# An antibody Fv against ClpS: a tour of the interface

## The Fv and its footprint

We begin with an antibody Fv modelled across a loop and the neighbouring helices of ClpS, the ATP-dependent Clp protease adapter protein from Corynebacterium diphtheriae.

Our starting design: VH: QVQLQESGPGLVKPSETLSLTCTVSGFSSSTDFWHWVRQAPGKGLEWLGVIHPLGVVFYNTPFTSRLTISVDTSKNQFSLKLSSVTAADTAVYYCARYKTFTEPHWGQGTLVTVSS VL: EIVLTQSPDFQSVTPKEKVTITCRASQSIYKKLHWYQQKPDQSPKLLIKHASTLVSGIPSRFSGSGSGTDFTLTINSLEAEDAATYYCQQMLDPPVTFGQGTKLEIK

Our target: MYGATNDVNALGVVLSSSMATPSLDEEMAVEVASSENLPWMCIVWDDPVNLMSYVTYVFQTILGYSKKRATELMMQVHTEGKAVVSSGERDKVEADVKKLHTAGLWATMQQGG

Numbering is sequential along each chain. H: and L: mark the binder's heavy and light chains, and residues without a prefix belong to ClpS. Nothing here is measured: the structures are predicted, and each mutation's effect is inferred from those predictions.

The light chain follows the target from Asp46 to Ser53. L:Lys32 forms a salt bridge with Asp46, L:His34 rests on Pro48, L:Met91 meets Val49, and L:Leu92 makes a backbone hydrogen bond with Met52. On the heavy side, CDR-H2 gathers around Tyr54, while CDR-H3 reaches Asp47, Val49 and Trp106.

In each round, a script mutates the best design so far, which we call the baseline. Only improvements are carried forward.

## Around Val49 and Tyr54

Round 1 is H:Lys99→Ala/H:Thr100→Val/L:Pro94→Ala. There is reason to expect that it makes binding stronger, so it becomes the baseline. H:Thr100 hydrogen-bonds to Asp47; valine, with a methyl in place of the hydroxyl, instead lies against Asp47 and Val49. H:99 only grazes Val49 before and after, and L:Ala94 loses most of the proline's contact with Leu51. Nonpolar packing beside Val49 may explain the gain, though the mutations cannot be separated.

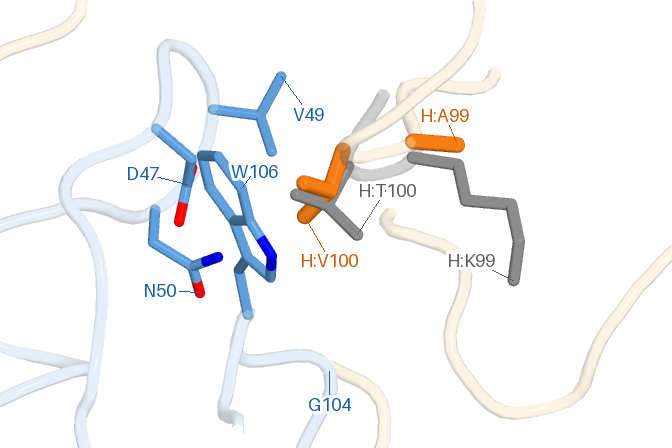
H:Thr100→Val/H:Lys99→Ala near Asp47, Val49 and Trp106, with old side chains gray, new ones orange and target residues blue. Each close-up shows one of several predicted models, with close polar atoms joined by dashes; the discussion ignores those that don't recur across predictions.

Round 2 brings H:Leu54→Trp/L:His34→Leu/L:Met91→Asp. The predicted consequence: greatly weakened binding. Tryptophan keeps Ile62 and Ala103 and adds Thr5 and Thr102. But L:Leu34 loses the histidine's packing against Pro48 and its hydrogen bond to that backbone, while L:Asp91 scarcely reaches Val49 and Leu51. A carboxylate is probably a poor substitute for methionine beside these hydrocarbon side chains.

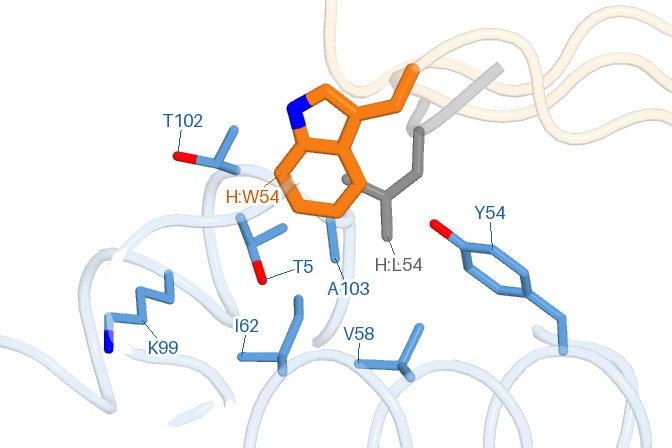
H:Leu54→Trp with Thr5, Ile62, Thr102 and Ala103.

In round 3, the H:His52→Tyr/L:Leu92→Trp/L:Val96→Thr variant is predicted to bind less avidly than the baseline. H:Tyr52 adds hydrogen bonds to the Val49 and Leu51 backbones, and L:Trp92 extends from Met52 to Met75 and His78. Meanwhile, L:Thr96 largely lets go of Leu51, and H:Phe33 leaves Tyr54. Those nonpolar losses may outweigh the additions.

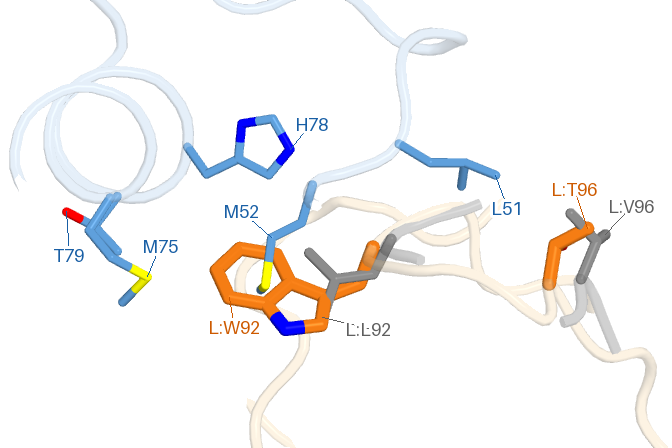
L:Leu92→Trp/L:Val96→Thr with Leu51, Met52, Met75 and His78.

Round 4 is H:His52→Tyr/H:Val56→Leu/H:Phe58→Ser, and we have reason to expect weaker binding. H:Tyr52 adds Leu51 to its Tyr54 contact, and H:Leu56 stays on Tyr57. H:Ser58, however, no longer covers Ser53 and Tyr54 as the phenyl ring does. That missing surface is a plausible cause, although H:Tyr52 is also under suspicion.

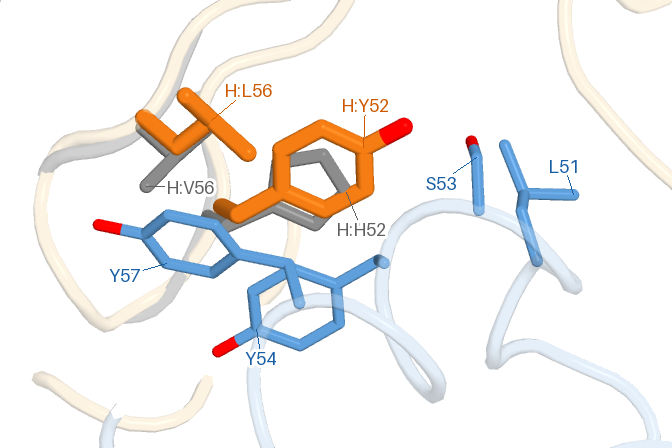
H:His52→Tyr/H:Val56→Leu with Leu51, Tyr54 and Tyr57.

For round 5, the computed consequence of H:His52→Val/L:His34→Phe/L:Met91→Gln is weakened binding. H:Val52 still meets Tyr54, and L:Gln91 keeps methionine's partners while bonding to the Val49 backbone. L:Phe34 touches Pro48 but cannot supply histidine's hydrogen bond, which suggests that a ring alone is insufficient there.

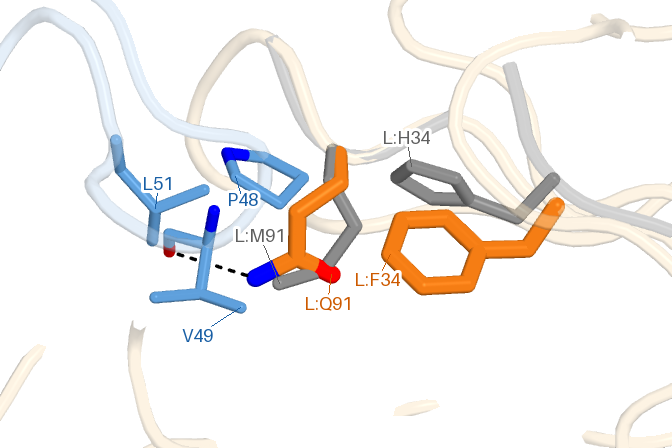
L:Met91→Gln/L:His34→Phe with Pro48, Val49 and Leu51.

Round 6's variant, H:Ser29→Val/H:Phe33→Asn/H:His52→Ser, is predicted to bind about as well as the baseline. H:29 stays off the interface. H:Asn33 gives up most of the ring's contact with Val49, Asn50, Tyr54 and Gly104. H:Ser52 remains against Tyr54, and H:Leu54 and H:Val56 join it there, perhaps compensating.

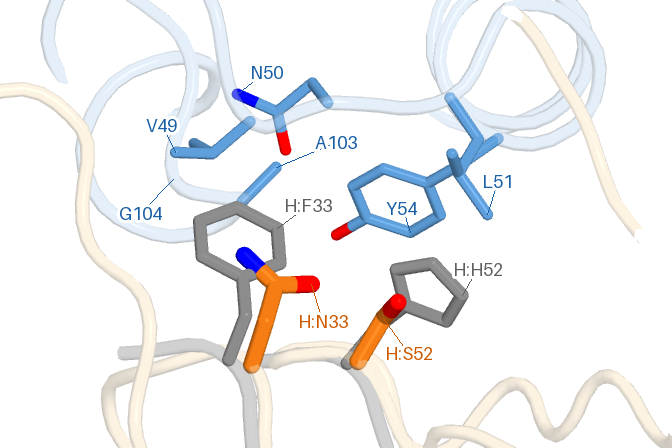
H:Phe33→Asn/H:His52→Ser with Val49, Asn50 and Tyr54.

## Around Asp46, Thr79 and Trp106

Round 7 is H:Pro53→Ile/H:Ala99→Tyr/L:Lys32→Ile. There is reason to expect much weaker binding. The model cannot place this Fv reliably, so we have no new contacts to inspect. The mutations remove a rigid proline against Tyr54 and Ala103, add bulk near Val49, and delete the charge that pairs with Asp46. Any of these could contribute.

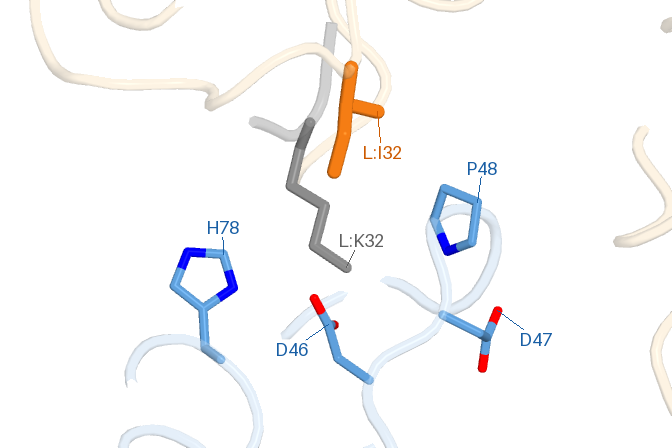
L:Lys32→Ile with Asp46, Asp47, Pro48 and His78.

Round 8 brings H:Phe101→Trp/L:Tyr30→Leu/L:His50→Lys. The modelled consequence: preserved binding. H:Trp101 meets Trp106 as phenylalanine does, L:Leu30 trades Thr79 for His78, and L:Lys50 exchanges a faint touch on Asp46 for contact with Pro48. These look like even trades, and the baseline stays.

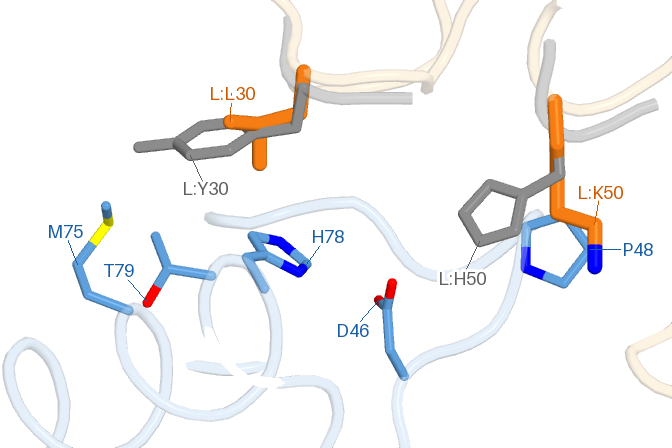
L:Tyr30→Leu/L:His50→Lys with Asp46, Pro48, His78 and Thr79.

In round 9, H:His52→Ala/H:Phe101→Leu/L:Tyr30→Leu is expected to bind about as well as the baseline. H:Ala52 still reaches Tyr54, and L:Leu30 again shifts to His78. H:Leu101 retains Trp106 and picks up Met1 and Tyr2. Apparently none of these positions strictly needs its ring.

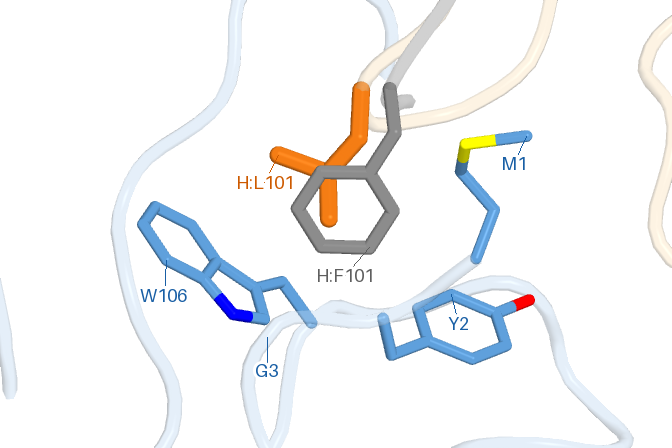
H:Phe101→Leu with Met1, Tyr2 and Trp106.

Round 10 is H:His52→Ser/H:Val57→Thr/L:Tyr30→Phe. We can expect stronger binding, and this is our new baseline. H:Ser52 keeps the contact with Tyr54 and adds a hydrogen bond to it. Nearby, H:Val56 gains Tyr54 and H:Leu54 gains Thr102. L:Phe30 holds Thr79 without the hydroxyl, and H:57 stays clear of the target. A smaller H:52 may help the loop settle, but serine also appears in the neutral round 6, so we cannot credit it alone.

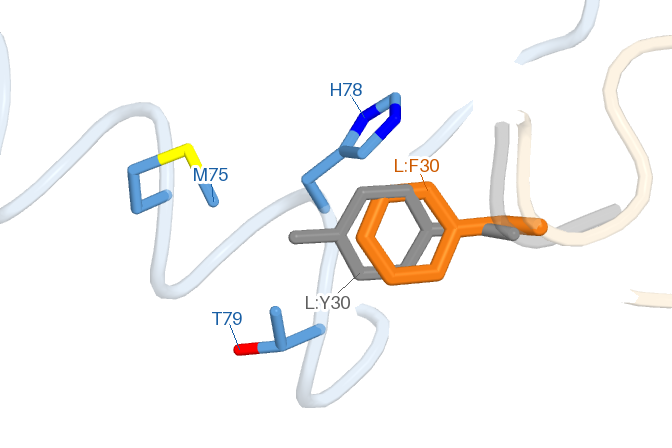
L:Tyr30→Phe with Met75, His78 and Thr79.

## The Pro48 loop and the Ala103 patch

For round 11, the predicted consequence of H:Pro53→Leu/H:Val56→Ala/L:His34→Ile is greatly weakened binding. H:Ala56 keeps Tyr54 and Tyr57, but H:Leu53 loses Ala103, L:Ile34 loses Pro48 altogether, and H:Ser52's hydrogen bond disappears. Proline restricts the backbone, so replacing it may unsettle CDR-H2 just as the light chain loses a foothold.

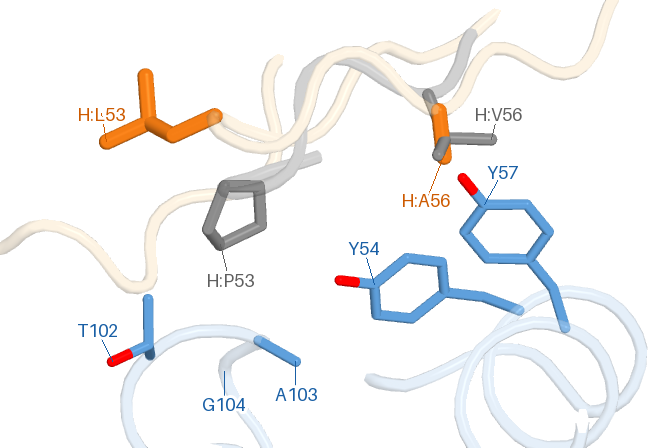
H:Val56→Ala/H:Pro53→Leu with Tyr54, Tyr57 and Ala103.

Round 12's variant, H:Phe33→Asn/H:Trp34→Lys/H:Phe101→Leu, is expected to bind about as well as the baseline. H:Asn33 replaces broad aromatic packing with a hydrogen bond to Asn50, a reasonable partner for an amide. H:Leu101 keeps Trp106, and H:34 has no lasting contact either way. H:Ser52's hydrogen bond goes here too, so it seems dispensable.

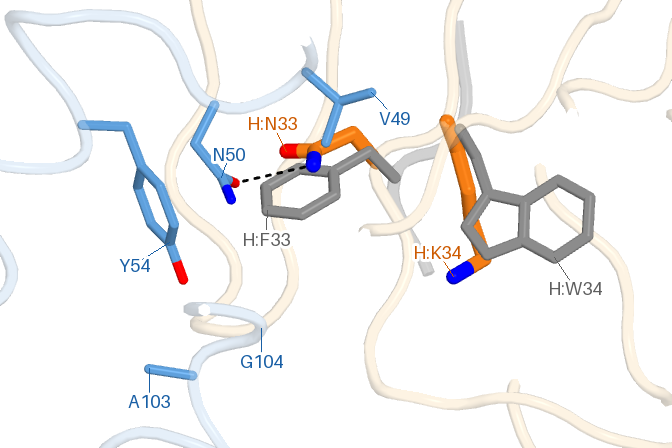
H:Phe33→Asn/H:Trp34→Lys with Val49, Asn50, Tyr54 and Gly104.

Round 13 is H:Ala99→Gly/H:Val100→Thr/H:Thr102→Glu, and there is reason to expect weaker binding. H:Thr100 stays on Asp47 and bonds to the Gly104 backbone, but loses valine's packing with Val49 and Trp106. That echoes round 1 and suggests a preference for nonpolar surface. The other mutations leave their own contacts unchanged, though glycine's flexibility or glutamate's charge could also matter.

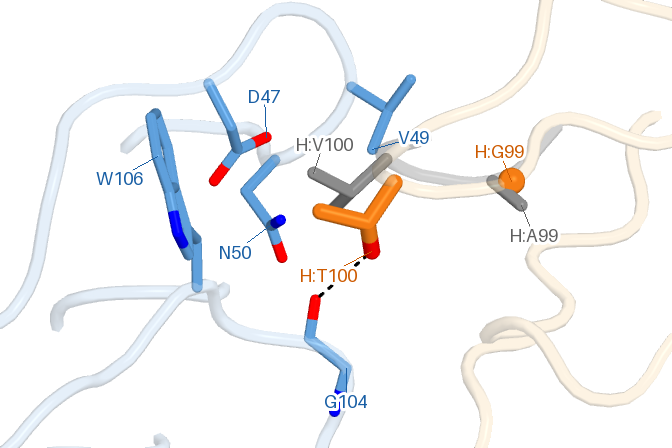
H:Val100→Thr/H:Ala99→Gly with Asp47, Val49, Gly104 and Trp106.

Round 14 brings H:Phe58→Arg/L:His34→Gly/L:Leu92→Val. The computed consequence: weakened binding. H:Arg58 leaves Tyr54 and only brushes Ser53, while L:Gly34 has no side chain to offer Pro48. L:Val92 preserves both the packing and the backbone bond with Met52, so the other two are the likelier causes.

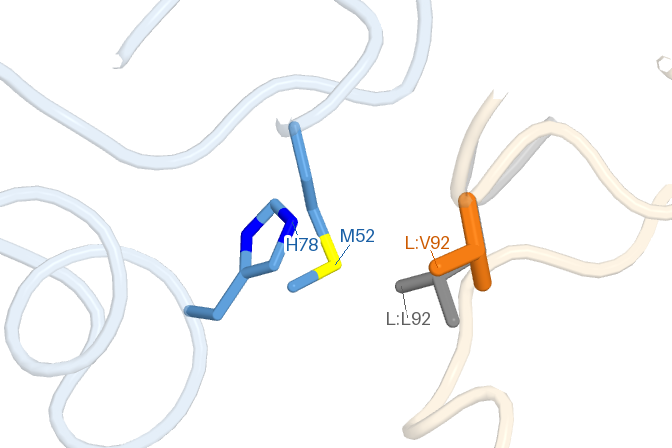
L:Leu92→Val with Met52 and His78.

## CDR-H3, CDR-L1 and their surroundings

In round 15, H:Val100→Leu/L:Lys32→Asn/L:Leu92→Met is predicted to bind about as well as the baseline. H:Leu100 keeps valine's partners and adds Leu105, and L:Met92 adds His78. L:Asn32 loses the Asp46 salt bridge and the bond to the Asp47 backbone. Either the extra packing compensates, or those polar contacts matter less than we might assume.

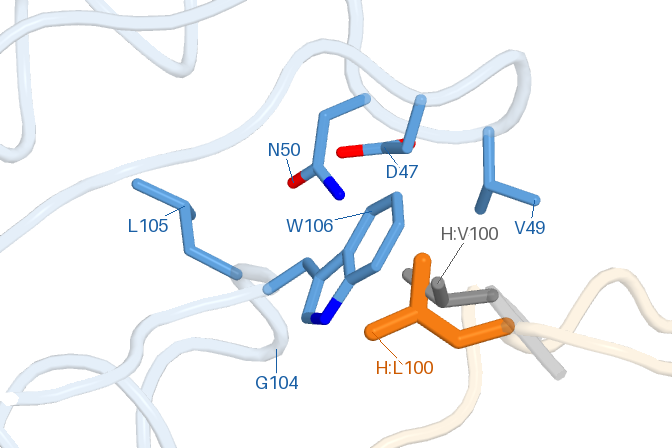
H:Val100→Leu with Asp47, Val49, Leu105 and Trp106.

Round 16 is H:Trp34→Lys/L:Lys31→Arg/L:Val55→Glu. We have reason to expect slightly stronger binding, and it becomes the baseline. None of these positions consistently touches ClpS before or after, and H:Ser52 loses its hydrogen bond to Tyr54. The contacts do not explain this small gain.

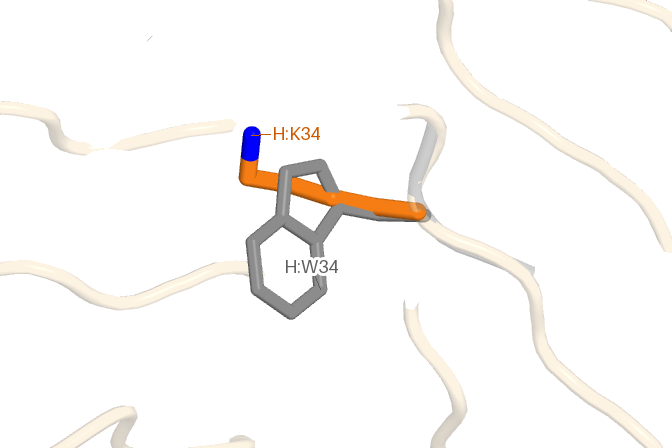
H:Trp34→Lys, with no target residue close enough to draw.

For round 17, the predicted consequence of H:Phe33→Val/H:Ala99→Gln/H:Phe101→Met is weakened binding. H:Met101 keeps Trp106, and H:Gln99 still only skims Val49. H:Val33 loses most of the ring's packing, but so does the asparagine tolerated earlier. The difference may lie in valine's lack of a polar group, the larger H:99, or the accompanying loss of L:His34's bond to Pro48.

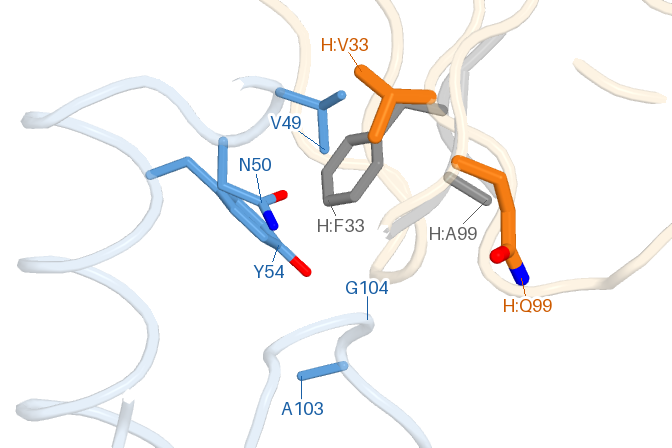
H:Phe33→Val/H:Ala99→Gln with Val49, Asn50, Tyr54 and Gly104.

## The whole interface

Our best design is the baseline from round 16, predicted to bind far better than the start, with a confidently modelled interface. It combines the mutations of rounds 1, 10 and 16.

Its sequence: VH: QVQLQESGPGLVKPSETLSLTCTVSGFSSSTDFKHWVRQAPGKGLEWLGVISPLGVTFYNTPFTSRLTISVDTSKNQFSLKLSSVTAADTAVYYCARYAVFTEPHWGQGTLVTVSS VL: EIVLTQSPDFQSVTPKEKVTITCRASQSIFRKLHWYQQKPDQSPKLLIKHASTLESGIPSRFSGSGSGTDFTLTINSLEAEDAATYYCQQMLDAPVTFGQGTKLEIK

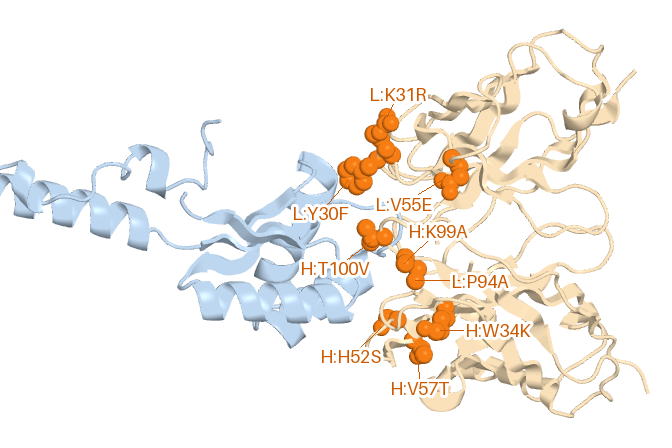
The final complex, with ClpS pale blue, the binder pale orange and side chains that differ from the start as orange spheres.

So what does ClpS want from a binder? Our mutations always come in groups, so these preferences are inferences.

Along Pro48 to Ser53, the predictions favor histidine at L:34, which offers both a ring and a hydrogen bond. They favor nonpolar L:Met91 and L:Val96 over the Val49 and Leu51 patch, with L:92 bonding to the Met52 backbone and L:Asp93 to Ser53.

Around Tyr54 and Ala103, they favor phenylalanine at H:58, proline at H:53 and a small residue such as serine at H:52. Toward Trp106, they favor valine or leucine at H:100, and accept phenylalanine, tryptophan or leucine at H:101. There is also latitude at L:30, and asparagine can stand in at H:33 or L:32 in the combinations we see here.

The predictions argue against replacing L:His34, H:Pro53 or H:Phe58, putting tyrosine at H:52, or making L:91, L:96 or H:100 more polar, even when the change brings a new hydrogen bond.